Client: What chemical problem does this site pose for a binder?

Consultant: The target, a DUF2442 domain-containing protein from an uncultured Candidatus Thioglobus species, offers strands whose leucines and valines lie among lysines and aspartates. A binder has to cover the greasy part without stranding the charges away from water.

Client: The binder is a nanobody, numbered sequentially along its chain.

The target sequence is: MLIQTIQALDNFVLKITTKDGIDGLFDVKPYLQSEAFQSLKQEDNFSKVRNYDYYIEWENGADLSADTIGCSMKKVSQ

The starting nanobody is: EVQLVESGGGLVQPGGSLRLSCAASGRISDDAVLAWFRQAPGQEREFVAGIYWLLGSTLYADSVRGRFTNSRDNSKNTLYLQMNSLRAEDTAVYYCAARQDYLTPIKTNEDKYDYWGQGTLVTVSS

A model of the two together, with the target as the first chain:
């Protein structure tokens, strides 16, 4: 699965659009327990995320693969 | 369109609990955000809690975090607000609100929500 767009929403939720046209919401909260992700809890850190097609990466260096996101995201019905 | 009807308000002593319900008519779309607002006499409406309908993920106002639990039942198109450890300052008319846009912040001004219920009165008094 390839990510077309990513947008940070409230409550550690990401809006994901895939290149094959699927929209979904992905909850990052379960990952915030990991040491690599903990700084995302601070104001504005969560929104500083970049799309690299096969993965995403926050400015603090935390990353998630597109496959991980695709397995867990909830699809918005068309 | 979506129609919202609140219920469950009433008179309760400080420290008590109430459970509010918001029944939605018809279909709630996957891109919907539902929220509770409240308005005390002489005050502006304030955000209490909001939920991404698709995920069930809830954001709370700081004043109610830890005391209130927002939840939804997708099969009944119903949003619930469990209010525990109630205080006099929780006295207000509680409104259910909805919008079909999850890109705008959940914790935001009331004017960003398109559909509103009539409200249910909660009075916390000894």

Consultant: Every structure and verdict here is predicted, and none is measured.

Client: What happens with Y52F and L59Y, both in CDR2?

Consultant: That variant is far inferior by the score, with no reliable pose. Originally, binder Tyr52 rests against target Leu9, Asp10 and Val13 and hydrogen-bonds to the Asp10 backbone, while Leu59 touches Asp10. Losing the Tyr52 hydroxyl may matter, but so may the added bulk at 59.

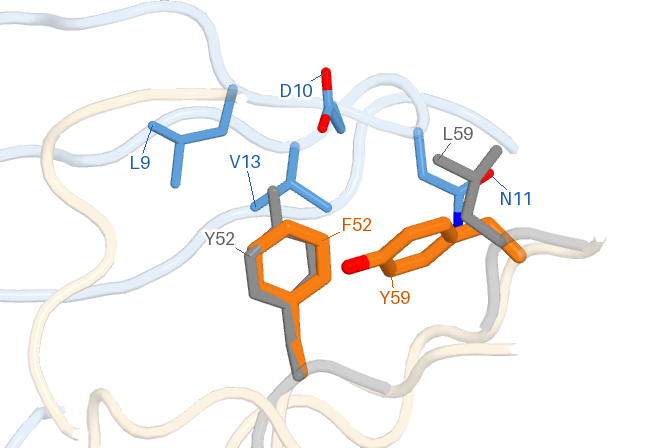
Y52F and L59Y by target Leu9, Asp10, Asn11 and Val13, with old side chains gray, new ones orange and target residues blue. Only one of the repeated predictions is pictured each time, with dashes for its possible hydrogen bonds; a bond that most other predictions lack is treated as absent in the text.

Client: And L55W with K107Y, in CDR2 and CDR3?

Consultant: By the score it is far inferior, and its placement is uncertain. Binder Leu55 nestles against target Val13, Leu25 and Lys74, where tryptophan may not fit. Lys107 only grazes Asp10, though its replacement could also contribute.

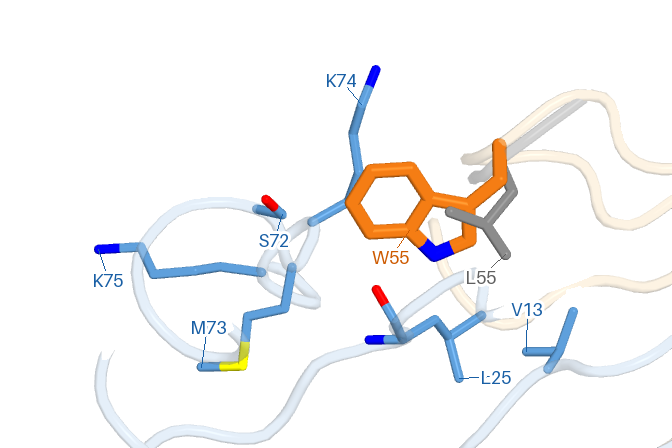
L55W near target Val13, Leu25 and Lys74.

Client: How about D30L in CDR1, with Y52S?

Consultant: Far inferior, with no dependable pose. Binder Asp30 lies against target Val76 and hydrogen-bonds to Ser77, which a leucine side chain cannot do. Serine at 52 also removes the ring covering Leu9 and Val13.

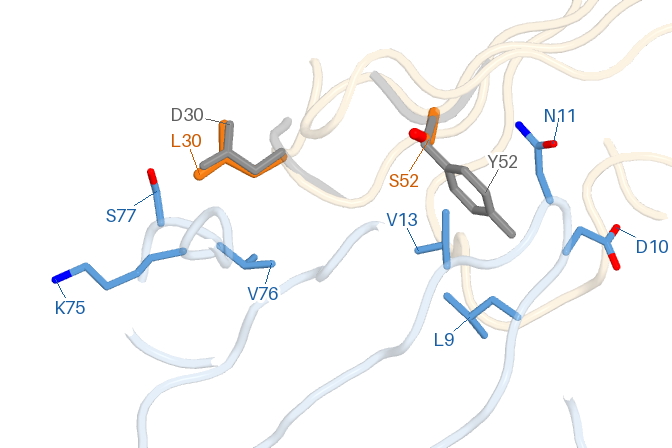
D30L and Y52S near target Leu9, Asp10, Val13, Val76 and Ser77.

Client: What about S57E and Y102D?

Consultant: The pair scores as inferior and has no clear pose. Binder Ser57 hydrogen-bonds to target Asn11 and Lys29, and Tyr102 in CDR3 covers Leu9, Lys15, Leu25 and Val76. Aspartate plausibly suits that largely hydrophobic patch poorly, though neither mutation is isolated.

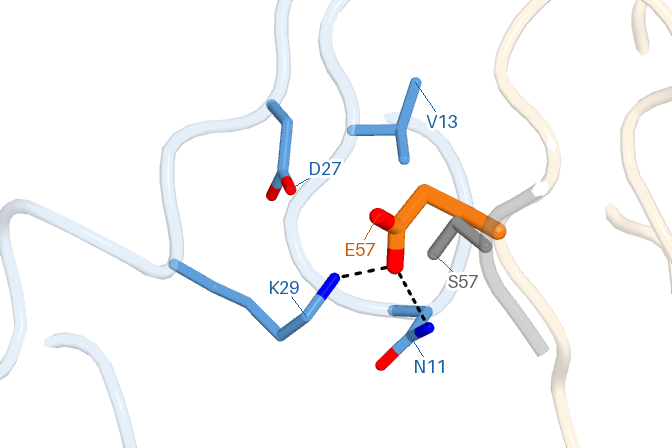
S57E beside target Asn11, Val13, Asp27 and Lys29.

Client: And Y102F with P105K, both in CDR3?

Consultant: This one is superior by the score and becomes the best design so far. Where binder Pro105 only brushes target Asp10, Lys105 packs against Leu9 and Asp10 and forms a salt bridge with Glu43. Phe102 keeps none of the tyrosine's contacts steadily.

Elsewhere, binder Tyr52 gains a hydrogen bond to Asp10, Leu55 reaches Asp27 and Leu103 reaches Leu25, while Leu54 leaves Val76. The charge pairing may help, but the credit cannot be divided.

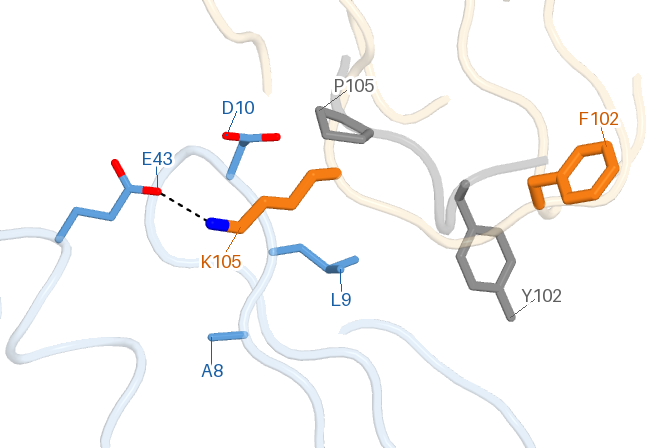
Y102F and P105K, with target Ala8, Leu9, Asp10 and Glu43.

Client: Building on that, what do S57N and L59W do?

Consultant: They make a far inferior variant. Binder residue 57 trades its hydrogen bond to target Asn11 for glancing contacts, and residue 59 shifts from Asp10 to Asn11. Tyr52 loses its added Asp10 bond and its Leu25 contact, and Leu55 leaves Asp27. The larger side chains may displace CDR2, outweighing the packing that Leu54 and Phe102 regain.

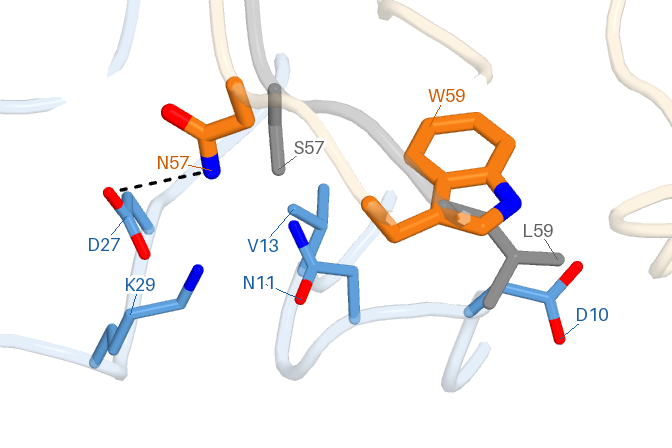
S57N and L59W near target Asp10, Asn11, Val13, Asp27 and Lys29.

Client: What about L34M alone, in CDR1?

Consultant: It is about level by the score and is not kept. Neither leucine nor methionine makes lasting contact with the target there.

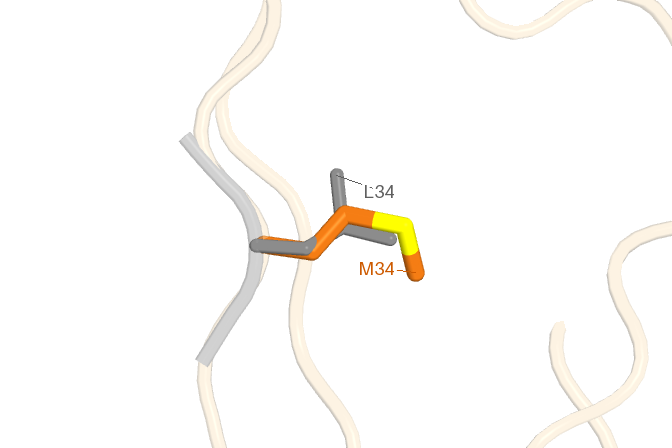
L34M, with no target residue near enough to show.

Client: And L55P with L103N?

Consultant: The score puts it far below the best design so far, without a trustworthy pose. Binder Leu55 contacts target Val13, Leu25, Asp27 and Lys74, and Leu103 contacts Lys15 and Leu25. Both mutations remove hydrophobic cover from Leu25, and proline may also bend CDR2.

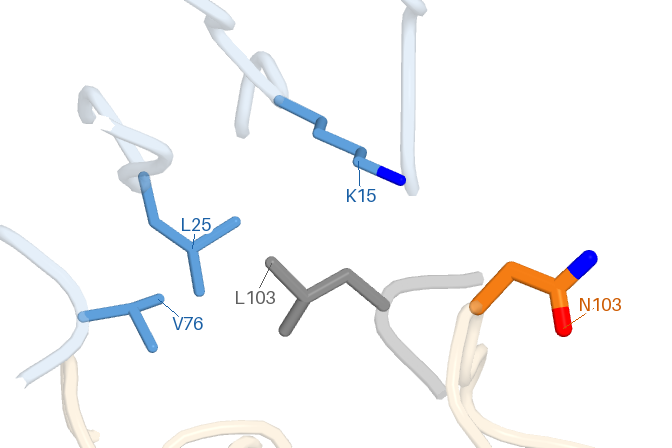
L103N beside target Lys15, Leu25 and Val76.

Client: How do Y52H and L54G fare?

Consultant: They are far inferior together, with no settled placement. Histidine is shorter and more polar than binder Tyr52, so it may not both bond to target Asp10 and cover Leu9, Val13 and Leu25. Glycine removes the Leu54 side chain that meets Leu25, Lys74 and Lys75.

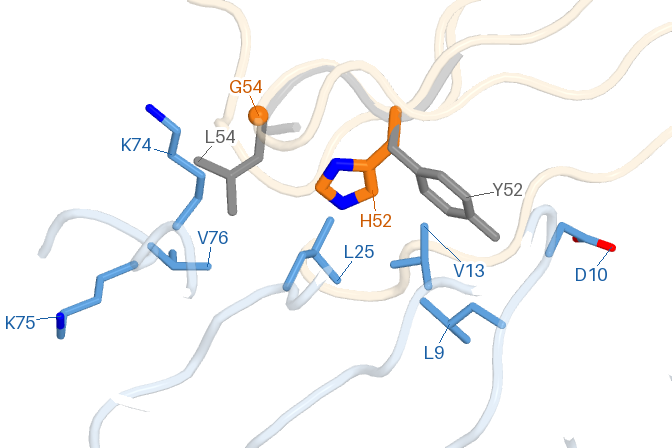
Y52H and L54G near target Leu9, Asp10, Val13, Leu25, Lys74 and Lys75.

Client: And V33T in CDR1, with N109D in CDR3?

Consultant: The result is superior by the score, so both mutations carry forward. Neither position steadily touches the target before or after, and the contacts leave the gain unexplained.

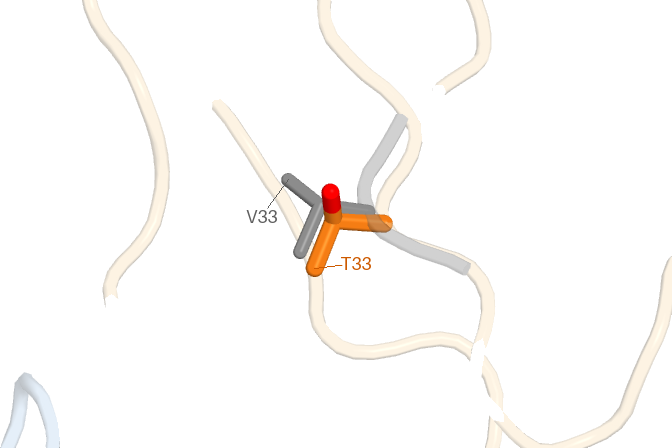
V33T, with no target residue within drawing range.

Client: What of D30N with L103M?

Consultant: Though chemically modest, these give a far inferior score and no credible pose. Asparagine removes the charge of binder Asp30, possibly altering its bonds to target Ser77. Methionine swaps the branched Leu103 side chain on Lys15 and Leu25 for a more flexible one. Either could be responsible.

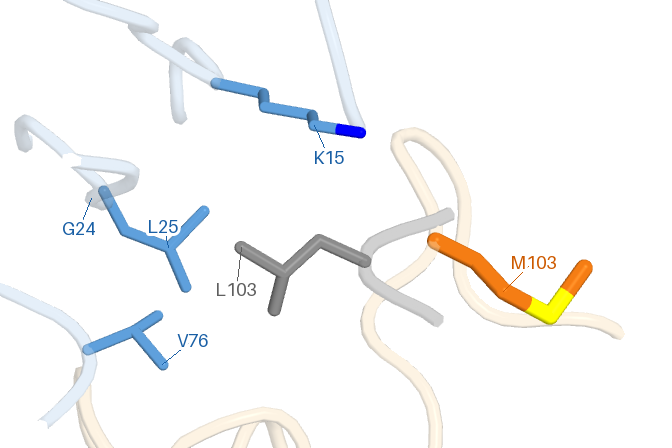
L103M next to target Lys15, Gly24, Leu25 and Val76.

Client: And K107G by itself?

Consultant: The score rates it superior, making it the best design so far. Binder Lys107 has no stable target contact at this stage, and Gly107 only skims Asp10. Binder Phe102 now packs against target Leu9 and Lys15, and Leu59 against Asn11. Meanwhile, Tyr52 loses one Asp10 hydrogen bond, and Ser57 and Thr58 lose theirs to Asn11. Glycine perhaps lets CDR3 settle differently.

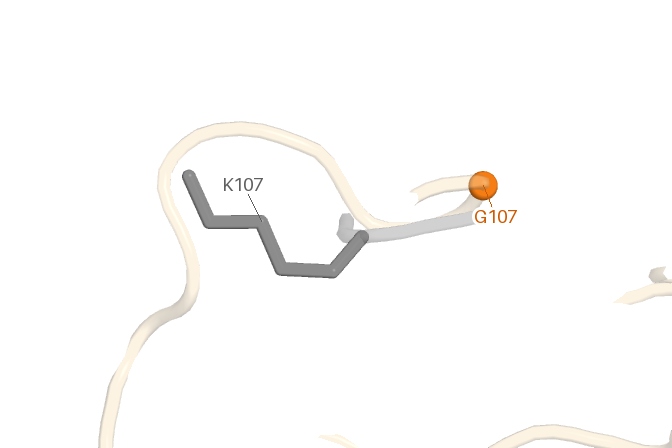
K107G, with no target residue close enough to appear.

Client: What about D30S with Y52H?

Consultant: That combination is far inferior, and its pose is unresolved. Binder Asp30 holds target Val76 and the Ser77 backbone, while Tyr52 holds the Asp10 backbone and the hydrophobic residues around it. Both replacements are shorter and may not reach.

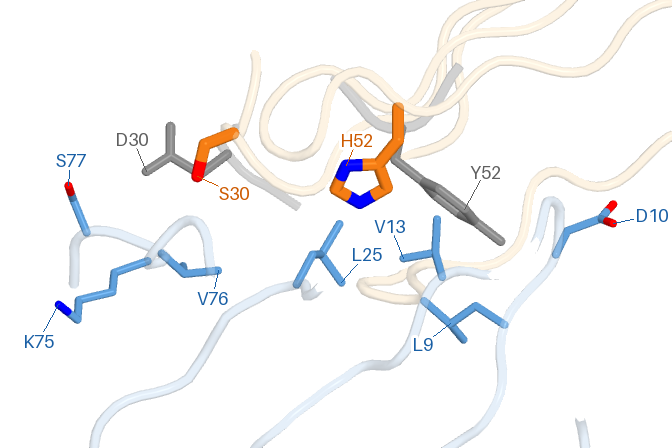
D30S and Y52H near target Leu9, Asp10, Val13, Leu25, Val76 and Ser77.

Client: And L34M again, with E110Y in CDR3?

Consultant: The score is essentially unchanged, and neither is retained. Both positions lack consistent target contacts with either side chain.

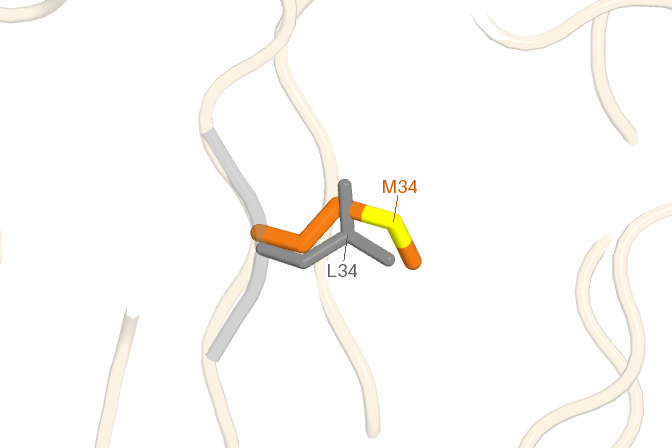
L34M, without any target residue in drawing distance.

Client: How does W53L do, in CDR2?

Consultant: It is far inferior by the score, with no convincing pose. Binder Trp53 has no steady target contact, so direct contacts do not explain this. Its ring may brace the loop carrying Tyr52, Leu54 and Leu55.

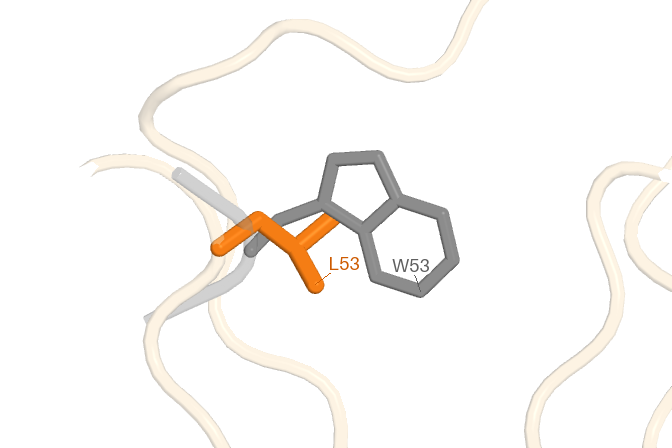
W53L, with no target residue near enough to draw.

Client: And G56D, in the same loop?

Consultant: It roughly ties on score and is left out. Neither glycine nor aspartate engages the target steadily, and the loop apparently tolerates the charge.

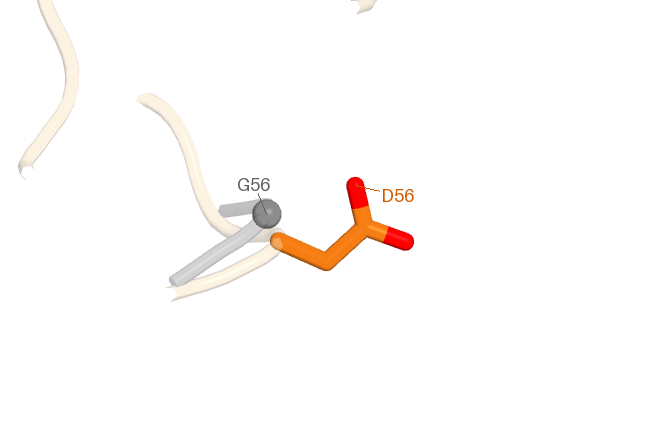
G56D, with no target residue close enough to include.

Client: What about S57R?

Consultant: By the score it proves far inferior, with no firm pose. Binder Ser57 now only lightly touches target Asn11, Asp27 and Lys29. Arginine could in principle pair with Asp27, but may be too large. That would fit the glutamate and asparagine variants too, although both carry second mutations.

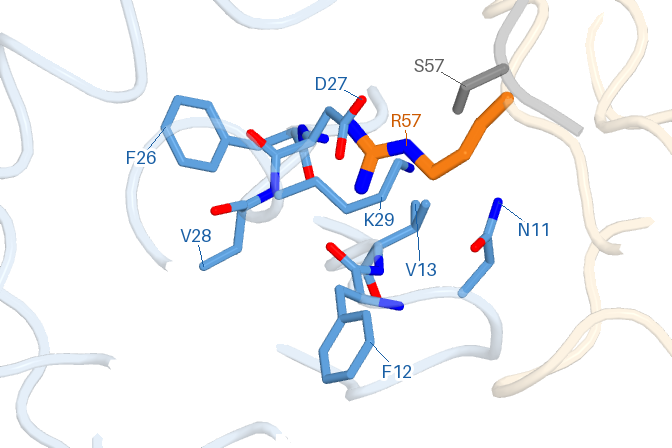
S57R near target Asn11, Val13, Asp27 and Lys29.

Client: Which design is best overall?

Consultant: The one carrying V33T, Y102F, P105K, K107G and N109D. It is far superior to the start by the score, and its predicted interface is moderately confident.

Its sequence is: EVQLVESGGGLVQPGGSLRLSCAASGRISDDATLAWFRQAPGQEREFVAGIYWLLGSTLYADSVRGRFTNSRDNSKNTLYLQMNSLRAEDTAVYYCAARQDFLTKIGTDEDKYDYWGQGTLVTVSS

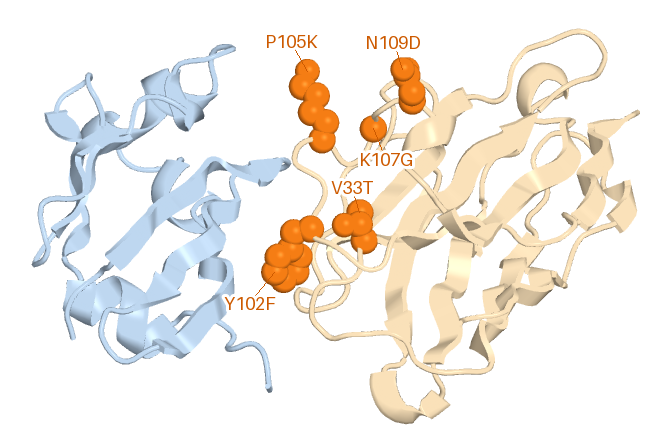
The final complex, with the target pale blue, the binder pale orange and side chains that differ from the start as orange spheres.

Client: So what does this target want from a binder?

Consultant: The predictions favor hydrophobic cover over target Leu9, Val13, Leu25 and Val76, supplied by leucines at binder 54 and 55 and aromatic rings at 52 and 102. They favor polar anchors beside it: Tyr52 and the backbones of Thr104 and Ile106 bond to target Asp10, and Asp30 bonds to the Ser77 backbone. Binder Leu59 rests against target Asn11. Lys105 is retained, though its salt bridge is not among the final model's main contacts.

They also favor keeping binder Trp53, a small serine at 57 and glycine at 107, while 34, 56 and 110 tolerate the replacements tried. They disfavor replacing Asp30, Tyr52, Leu54, Leu55, Leu59 or Leu103, or putting an acid at 102, although those warnings all rest on paired mutations.